The target was a bacterial Thoeris anti-defense 2-like domain-containing protein.

Target sequence: MTFEEILPEIKQGKKAIRQGWGGSELYIFEVQQPVEAGEAVTPYFLIRTKETPALSMFQPTVCDILADDWRLVD

Starting antibody Fv, numbered sequentially along each chain: VH: QVQLQQSGPEDVKPGASVKISCKASGYSLSDSDDSFNWVKQSPGKGLEWLAHIFDGIVTFYNPSLKSRATLTVDKSSSTVYLELRSLTSEDSSVYYCARESKLDDIYVMDYWGQGTTVTVSS VL: DIVMTQTPSSLPVSLGDQASISCRSSQSLRSRRGYIRLEWYLQKPGQSPKLLIYKASNRASGVPDRFSGSGSGTDFTLKISRVEAEDLGIYYCFQDDKRPLTFGAGTKLELK

Computed backbone of the complex, before any changes:
């Protein structure tokens, strides 16, 4: 799938991955309604890995956006 | 004491399929974010990574398998499976399963099964 | 694919010798978070591989301190300060920074 095709699925709460990712990367997902100190925060992506900390911010590169090897995890 | 017990030897003909099992004991797959890998060892070629499954659902395959493999997990029996289809003589090898565990701050293949010999002969 | 080049392919030793095994990767093995994704495995005759070293230099549980790993970037070394009979077998370096995950071709540590 392209990023354009998979993005609606991610926005519905599904996890996604690129087939060509490295050994430590597992999937990305969206945090849909983040809150800090009672204030709404805009949504963002996290990536889960096999390293500590397990979760970090994911900011798609141009290569990620133009890739066609995206797939759903669940 | 985590142990991985693999299924017994397989003798098959070219074009057949085989499904190798890897049963985990001393540990429950239903309770964790577990990672398992399959590793092939053919005569004279050393070790080749084949596939990885995380949390029973996230799968990665070596392109060398040419989409002929499927990983699955039965969490109720704590068993990981590797199915190989359309076998050729090049698939004759020992196949290992390996479980990842967390050491300090990363996951590594710390537990290995005893290996399963697959022989493909005409 | 990351190519892992091990040297030598065979290393004849006497018991009590120091042994040194080299592994070179075609690319850096540093992950997004800065970890070195390099491991060493020992496969004794008739056995499954066993983890010796992770993160290039950290000994796995139960591994004697005569084993030491070093290196960063693309050049890595495993040293055995005093070879014992139980150390004989085939040593593999392994990377899990980039898929497909890859092993070196192995180094056979054997008696002269």
């Amino acid at each position: 799938m392209t990023f354009e095709e998979i993005l609606p699925e991610i926005k519905q709460g599904k996890k996604a991955i690129r087939q060509g990712w490295g050994g430590s990367e597992l999937y990305i997902f969206e945090v849909q309604q983040p809150v800090e100190a009672g204030e709404a925060v805009t949504p963002y992506f996290l990536i889960r890995t096999k390293e500590t900390p397990a979760l970090s911010m994911f900011q798609p590169t141009v290569c990620d956006i133009l890739a066609d090897d995206w797939r759903l995890v669940d | 004491q985590v142990q991985l017990q693999q299924s017994g030897p397989e003798d098959v003909k070219p074009g057949a399929s085989v499904k190798i099992s890897c049963k985990a004991s001393g540990y429950s797959l239903s309770d964790s974010d577990d990672s398992f890998n399959w590793v092939k060892q053919s005569p004279g070629k050393g070790l080749e990574w084949l596939a990885h499954i995380f949390d029973g659902i996230v799968t990665f395959y070596n392109p060398s398998l040419k989409s002929r493999a499927t990983l699955t997990v039965d969490k109720s029996s704590s068993t990981v499976y590797l199915e190989l289809r359309s076998l050729t003589s090049e698939d004759s090898s020992v196949y290992y399963c390996a479980r990842e565990s967390k050491l300090d701050d990363i996951y590594v293949m710390d537990y290995w099964g005893q290996g399963t010999t697959v022989t493909v002969s005409s | 694919d990351i190519v892992m080049t091990q040297t030598p392919s065979s290393l004849p030793v006497s018991l009590g010798d120091q042994a040194s095994i080299s592994c070179r990767s075609s690319q850096s093995l540093r992950s997004r978070r800065g970890y070195i994704r390099l491991e060493w495995y020992l496969q004794k005759p008739g056995q499954s591989p066993k983890l010796l070293i992770y993160k290039a230099s950290n000994r796995a549980s139960g591994v004697p301190d005569r084993f030491s790993g070093s290196g960063s970037g693309t050049d890595f070394t495993l040293k055995i300060s005093r070879v014992e009979a139980e150390d004989l077998g085939i040593y593999y370096c392994f990377q899990d920074d980039k898929r497909p995950l890859t092993f070196g071709a192995g180094t056979k540590l054997e008696l002269k």

All structures and effects on binding described here were computational predictions, not measurements.

## Mutant 1: light Asp97Phe/Arg99Leu

Both replacements lay in CDR-L3. Light Asp97 made a backbone hydrogen bond with target Gly23, while light Arg99 lay against Gly22 and Gly23 and hydrogen-bonded to the backbone of Trp21, Gly22, Gly23 and Glu25.

Set against the starting design, this mutant was predicted to bind better, and it became the parent. The Phe97 backbone now paired with target Ser24, and Leu99 paired with Gly20 while packing along Gly20 to Gly22. Removing two charged side chains may have favored main-chain pairing with this glycine-rich loop, though neither replacement could be credited alone.

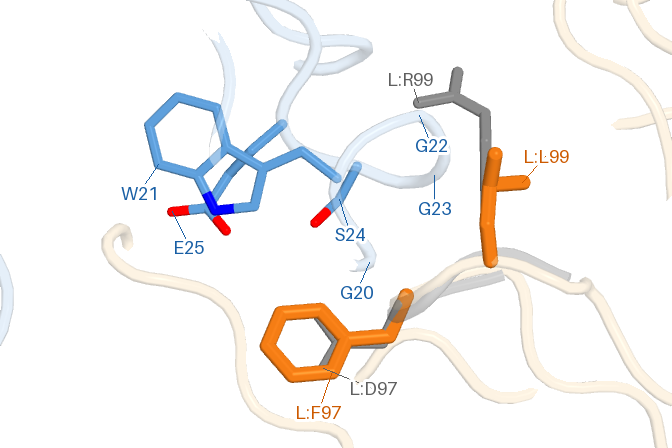
Light Asp97Phe/Arg99Leu beside target Gly20 to Glu25, with the old binder laid onto the new pose, old side chains gray, new ones orange and target residues blue. In every panel, a dashed line is a polar contact in that particular model; the text goes by what most predictions agree on, which may be fewer bonds.

## Mutant 2: light Phe97Val

Light Phe97 held target Ser24 through its backbone. Predicted binding after Phe97Val remained comparable, and the parent stayed. Valine kept that pairing and made a further backbone hydrogen bond to Ser24, while light Lys98 lost a salt bridge to target Glu25. The ring appeared dispensable.

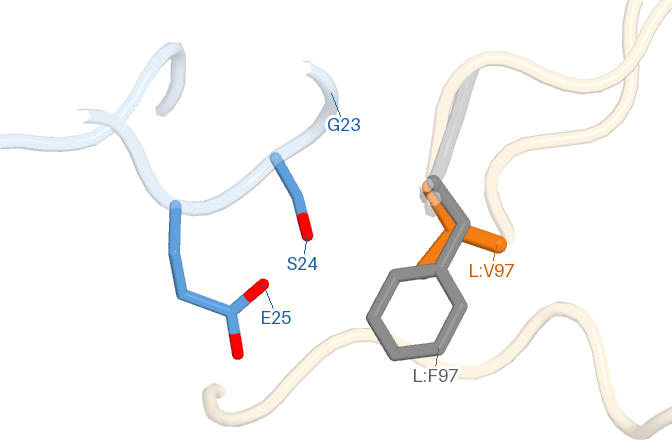
Light Phe97Val beside target Gly23, Ser24 and Glu25.

## Mutant 3: light Tyr35Trp

Light Tyr35, in CDR-L1, packed against target Glu51. The tryptophan mutant was probably indistinguishable from the parent in predicted affinity and was not kept. Trp35 rested on the same glutamate, so the larger ring apparently found nothing more to grip.

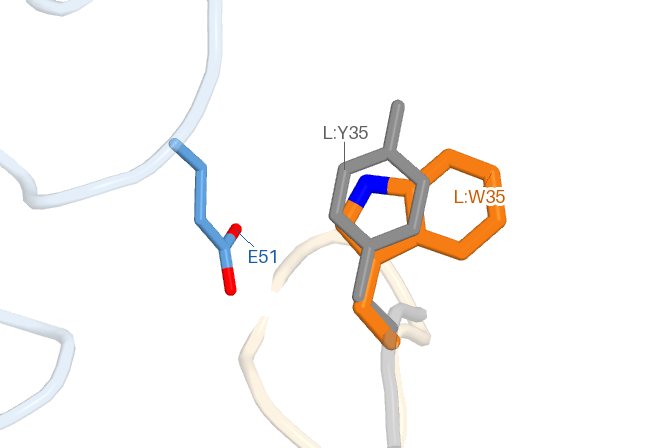
Light Tyr35Trp beside target Glu51.

## Mutant 4: light Leu99Ser

Light Leu99 paired with the backbone of target Gly20 and lay along Gly20, Trp21 and Gly22. The prediction was that the serine mutant might well bind more tightly, and it became the parent.

Ser99 kept the backbone bond but gave up leucine's packing. Heavy Phe60 now reached target Trp21, and light Arg33 shifted its packing from Glu51 to Thr49 and Pro53. A small side chain plausibly left room for the target loop to settle against the heavy chain.

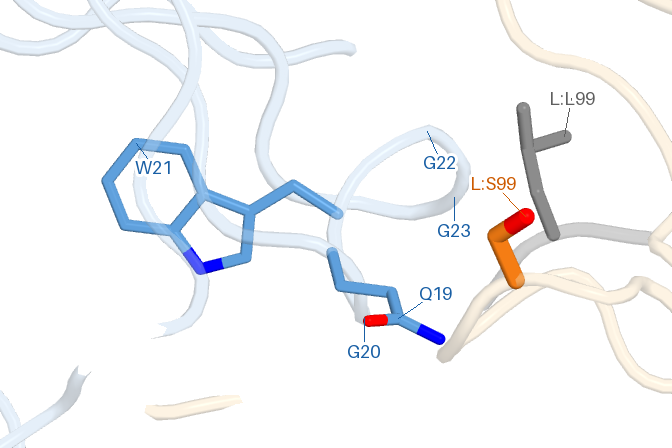
Light Leu99Ser beside target Gln19 to Gly23.

## Mutant 5: heavy Ser35Thr

Heavy Ser35, in CDR-H1, had no steady contact with the target. With threonine there, the antibody was expected to be an unchanged partner, so the parent stood. Thr35 only grazed target Lys50, and new contacts from heavy His52 to Gly22 and Lys50 brought no evident benefit.

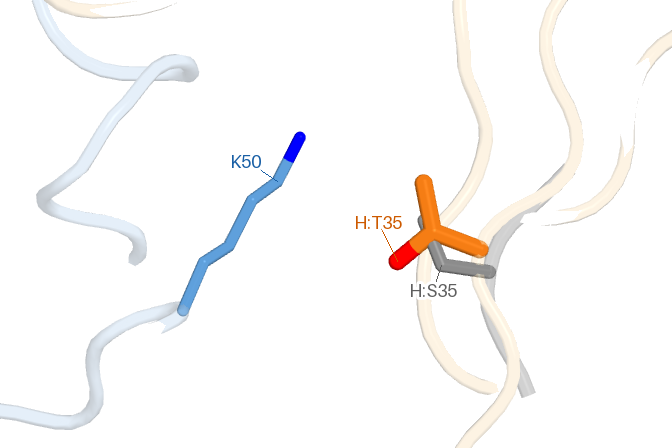
Heavy Ser35Thr beside target Lys50.

## Mutant 6: heavy Asp105Gly/light Arg30Val

Heavy Asp105, in CDR-H3, bonded to target Thr52 through its backbone, while light Arg30 made no lasting contact. Incorporating both replacements did not alter predicted affinity, and they were set aside. Gly105 kept the bonds to Thr52 and Val30 stayed clear of the target, which suggested that neither original side chain was needed.

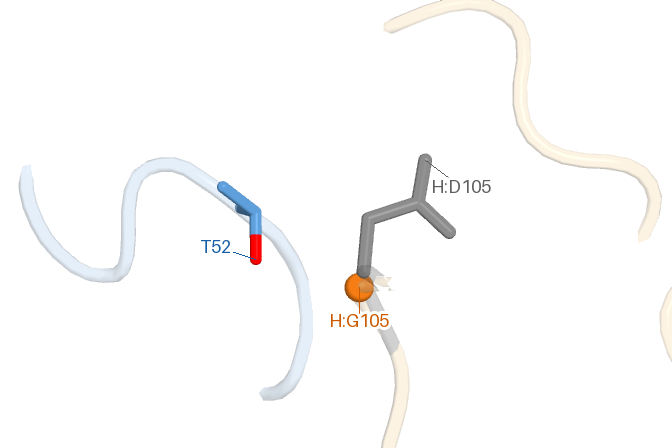
Heavy Asp105Gly beside target Thr52.

## Mutant 7: heavy Tyr107His

Heavy Tyr107, also in CDR-H3, packed against target Lys50 and paired with its backbone. The histidine mutant could not be distinguished from the parent in predicted binding and was not adopted. His107 preserved both interactions, so a smaller ring seemed sufficient.

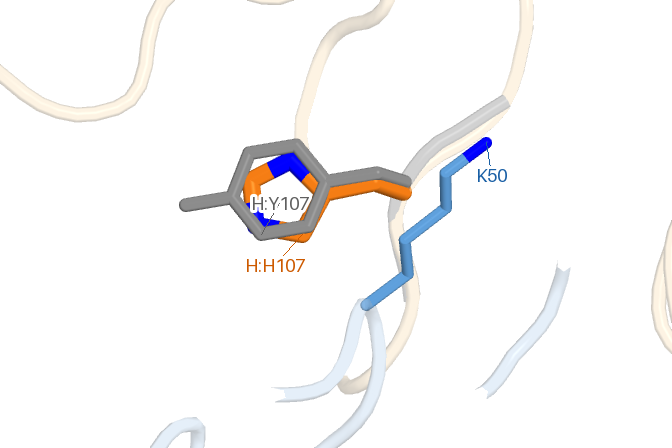
Heavy Tyr107His beside target Lys50.

## Mutant 8: heavy Asp105Gly/light Arg32Ser

Heavy Asp105 made its backbone bonds to target Thr52, and light Arg32, in CDR-L1, packed on Glu25 and formed salt bridges with Glu25 and Asp64. Predicted binding improved, and this mutant became the parent.

Gly105 still paired with Thr52, whereas Ser32 had no steady contact. Light Phe97 gained packing on target Ser24 and heavy His52 a hydrogen bond to Lys50, although heavy Tyr107 lost its backbone bond there. Asp105Gly had made no difference in mutant 6, which pointed toward Arg32Ser, but that replacement was never tried alone. The contacts did not explain why giving up salt bridges should help.

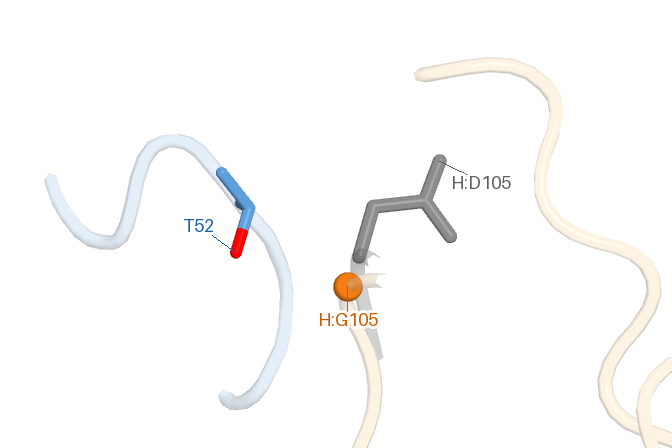
Heavy Asp105Gly beside target Thr52.

## Mutant 9: heavy Tyr107Leu/light Phe97Asn

Heavy Tyr107 rested on target Lys50, and light Phe97 both packed on Ser24 and paired with its backbone. The mutant was probably level with the parent in predicted affinity and was not retained. Leu107 packed on Lys50 and restored the backbone bond, while Asn97 traded packing for additional hydrogen bonding to Ser24. Neither site seemed to require an aromatic residue.

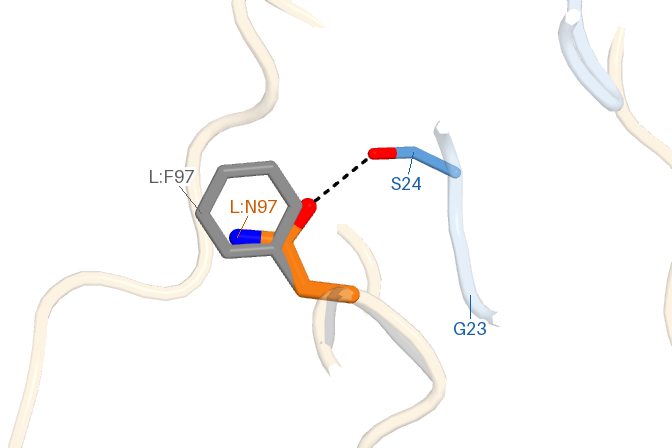
Light Phe97Asn beside target Gly23 and Ser24.

## Mutant 10: heavy Ile106Phe/light Arg37Leu

Heavy Ile106 only brushed target Lys50 and Glu51. Light Arg37, in CDR-L1, packed on Ser24 and Glu51 and formed a salt bridge with the latter. The mutant was predicted to bind far less tightly and was discarded.

Phe106 packed on Glu51, but Leu37 reached only Ser24, and hydrogen bonds to target Thr49, Lys50 and Thr52 disappeared elsewhere. Surrounding a carboxylate with hydrophobic groups while removing its countercharge was a likely cause, though the two replacements were not separated.

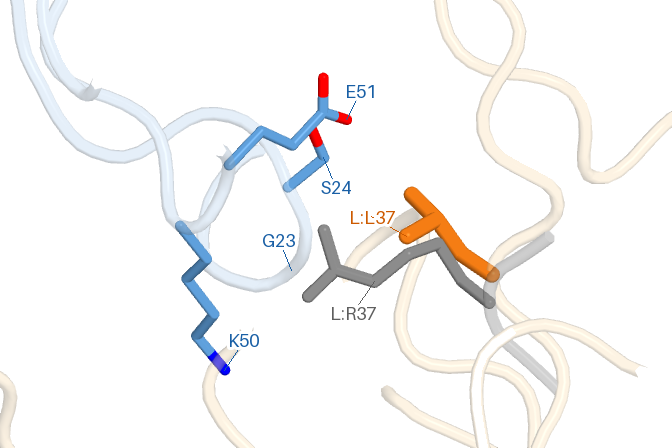
Light Arg37Leu beside target Gly23, Ser24, Lys50 and Glu51.

## Mutant 11: light Arg30Val

Light Arg30, in CDR-L1, had no steady partner on the target. Taken alone, Arg30Val gave an antibody expected to be an unchanged partner, and the parent stayed. Val30 also remained out of contact, as suited a peripheral position, and a new salt bridge from light Arg33 to target Glu51 made no apparent difference.

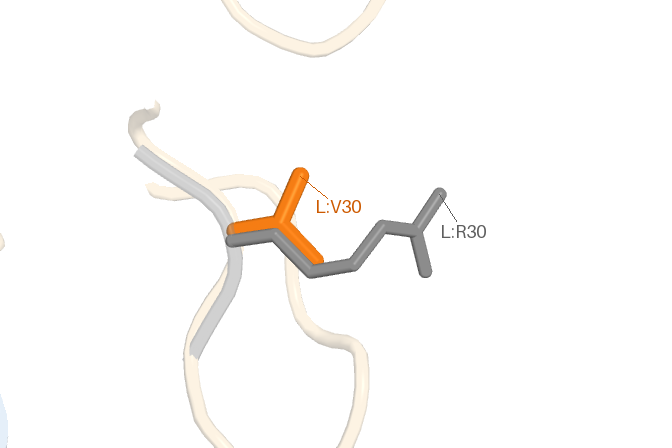
Light Arg30Val, with no target residue close enough to be drawn.

## Mutant 12: heavy Phe60Ile/light Phe97Pro

Heavy Phe60, in CDR-H2, packed against target Ile17, Trp21, Gly22 and Leu26, while light Phe97 lay on Ser24 and paired with its backbone. Incorporating these replacements sharply reduced predicted affinity, and they were dropped.

Ile60 only skimmed the hydrophobic patch. Pro97, which has no amide hydrogen to donate, lost the Ser24 pairing, as did neighboring light Asp96. Either poorer packing or the disrupted backbone bonding could have been responsible.

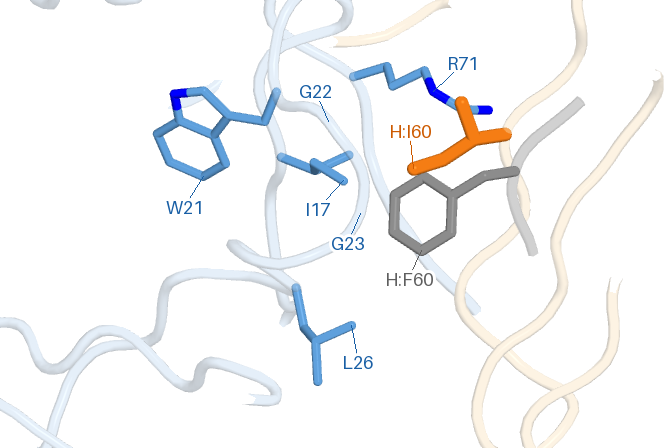
Heavy Phe60Ile beside target Ile17, Trp21, Gly22, Gly23, Leu26 and Arg71.

## Mutant 13: heavy Ile57Thr/light Arg33Trp

Heavy Ile57 just touched target Val73. Light Arg33, in CDR-L1, packed on Thr49 and Pro53 and hydrogen-bonded to Thr49, Ser56 and the backbone of Pro53 and Leu55. Against the parent, predicted binding was indistinguishable, so neither replacement was kept.

Thr57 remained marginal, and Trp33 exchanged the whole polar network for packing on Ser56. That packing, with new contacts from heavy Gly105, heavy Ile106 and light Arg37 along target Lys50 to Thr52, may have compensated.

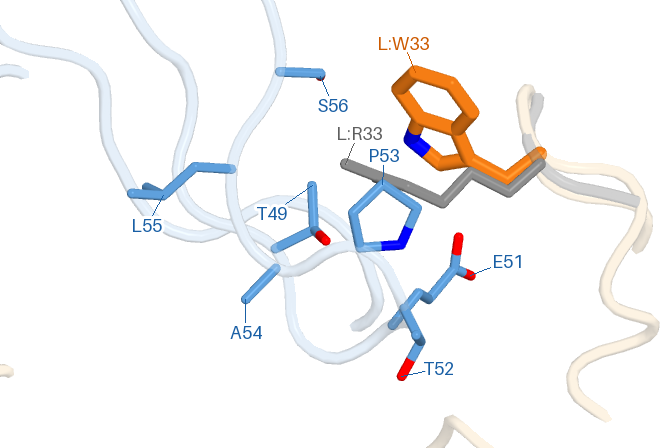
Light Arg33Trp beside target Thr49 and Glu51 to Ser56.

## Mutant 14: light Ser31Ala

Light Ser31, in CDR-L1, hydrogen-bonded to target Glu51. Predicted binding deteriorated greatly with alanine, and the parent was retained.

Ala31 made only glancing contact with Ser24 and Glu51. Light Arg33 also let go of target Thr49, and heavy Thr59 lost its backbone bond to Arg71. Since only a hydroxyl had been removed, its bond to Glu51 probably both satisfied the carboxylate and helped position the loop.

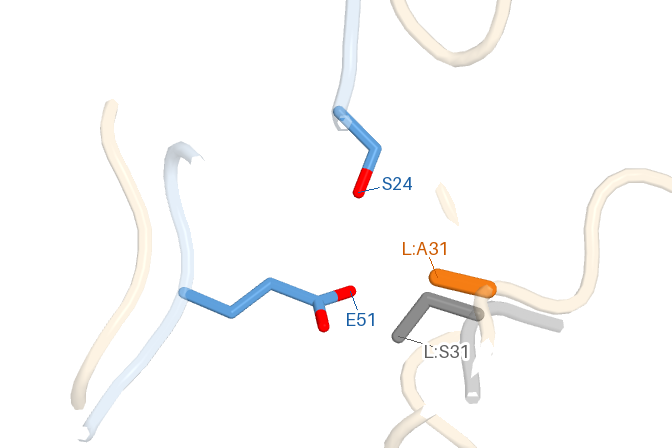
Light Ser31Ala beside target Ser24 and Glu51.

## Mutant 15: light Arg33Gly/Asp96Tyr

Light Arg33 reached target Thr49, Pro53, Leu55 and Ser56, and light Asp96, in CDR-L3, paired with the backbone of Ser24. The mutant was probably much looser than the parent, by prediction, and was rejected.

Gly33 scarcely touched Glu51, and Tyr96 packed on Gly23 without the Ser24 bond. Light Phe97 and Arg37 also lost packing, on Ser24 and Glu51 respectively. Tryptophan had been tolerated at position 33, so the cause may have been loss of bulk there, disturbance of CDR-L3, or both.

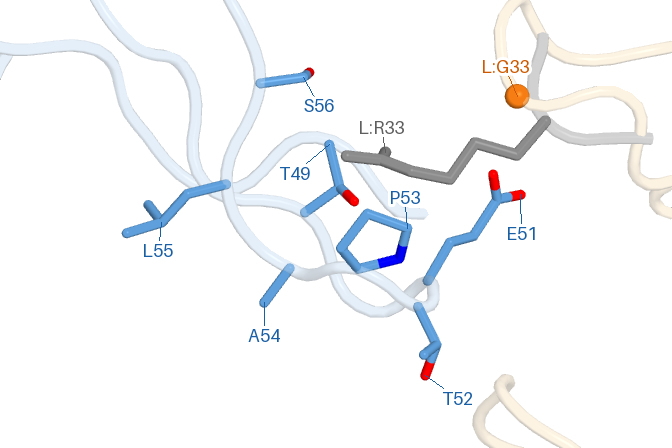
Light Arg33Gly beside target Thr49 and Glu51 to Ser56.

## Mutant 16: heavy Gly105Ala/Tyr107Leu

Heavy Gly105 paired with the backbone of target Thr52, and heavy Tyr107 packed on Lys50. The prediction was that this mutant might well bind as tightly as the parent, which stayed in place. Ala105 kept the pairing, and Leu107 both packed on Lys50 and bonded to its backbone. Heavy Glu100 gained packing on that lysine as heavy His52 and Phe54 withdrew, apparently an even exchange.

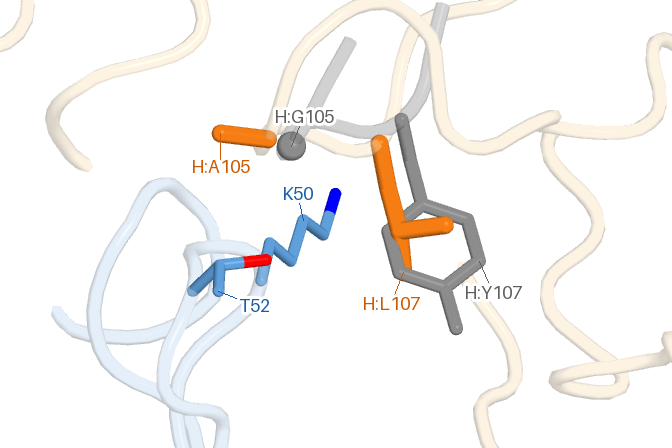
Heavy Gly105Ala/Tyr107Leu beside target Lys50 and Thr52.

## Mutant 17: light Phe97Gln

Light Phe97 contacted target Ser24 through both packing and backbone pairing. With glutamine, the antibody was expected to be neither a tighter nor a looser partner, and the parent stood. Gln97 kept the pairing and added hydrogen bonds to Ser24, while light Lys98 lost its salt bridge to Glu25. Again the main chain seemed to matter more than the side chain.

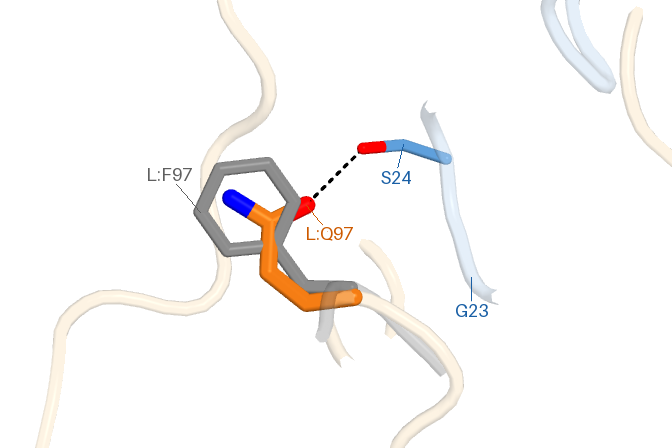
Light Phe97Gln beside target Gly23 and Ser24.

## Mutant 18: light Arg37Tyr/Ser99Ile

Light Arg37 packed on target Ser24 and Glu51 and paired its charge with Glu51. Light Ser99 bonded to the Gly20 backbone and lay against Gly20 and Gly22. Incorporating the two replacements greatly reduced predicted affinity, and they were not kept.

Tyr37 packed on and hydrogen-bonded to Ser24 and Glu51 but could not supply the salt bridge. Ile99 kept its backbone bond and extended to Trp21, much as leucine had, while heavy His52 lost target Lys50. Both the missing charge and renewed bulk at position 99 fitted earlier results, so the blame could not be assigned.

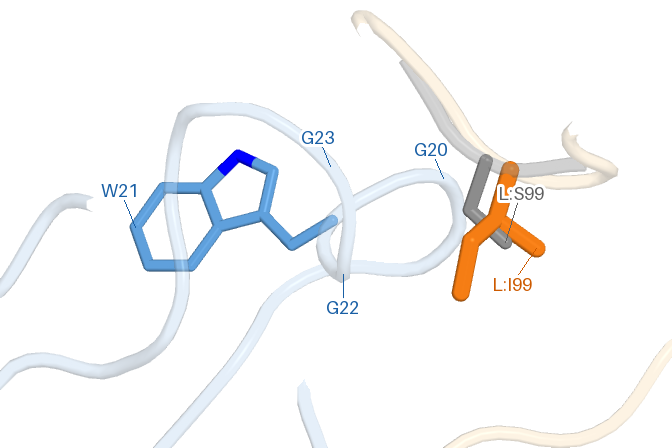
Light Ser99Ile beside target Gly20 to Gly23.

## The final design and the target's preferences

The best design was mutant 8, which differed from the start by heavy Asp105Gly and light Arg32Ser/Asp97Phe/Arg99Ser. It was predicted to bind far better than the starting antibody, with moderate confidence in the modelled interface.

Final sequence: VH: QVQLQQSGPEDVKPGASVKISCKASGYSLSDSDDSFNWVKQSPGKGLEWLAHIFDGIVTFYNPSLKSRATLTVDKSSSTVYLELRSLTSEDSSVYYCARESKLDGIYVMDYWGQGTTVTVSS VL: DIVMTQTPSSLPVSLGDQASISCRSSQSLRSSRGYIRLEWYLQKPGQSPKLLIYKASNRASGVPDRFSGSGSGTDFTLKISRVEAEDLGIYYCFQDFKSPLTFGAGTKLELK

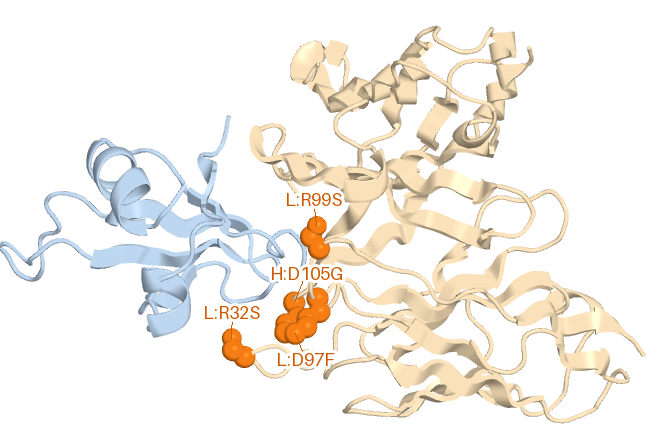
The final complex, with the target pale blue, the binder pale orange and side chains that differ from the start as orange spheres.

The predictions favored polar partners for target Glu51: a hydroxyl at light 31, the clearest single requirement, and probably a positive charge at light 37. Along target Gly20 to Ser24, they favored main-chain pairing from light 96, 97 and 99, with a small residue at 99. Light 97 accepted phenylalanine, valine, asparagine or glutamine, all of which kept that pairing.

On the heavy chain, the favored design placed an aromatic Phe60 on the target patch formed by Ile17, Trp21 and Leu26. Heavy Phe54 and Val58 packed nearby, and heavy Asp33 and Glu100 countered target Arg48 and Lys50, though none of these four was varied. Heavy 105 seemed to need only its backbone, heavy 107 accepted tyrosine, histidine or leucine against Lys50, and light 33 accepted arginine or tryptophan.

The predictions argued against removing the light Ser31 hydroxyl. Less certainly, because each came paired with another replacement, they disfavored an uncharged light 37, proline at light 97, glycine at light 33, bulky residues at light 96, light 99 or heavy 106, and loss of the heavy Phe60 ring. Extra contacts were no guarantee of tighter predicted binding, and two of the three gains came with smaller side chains that touched the target less.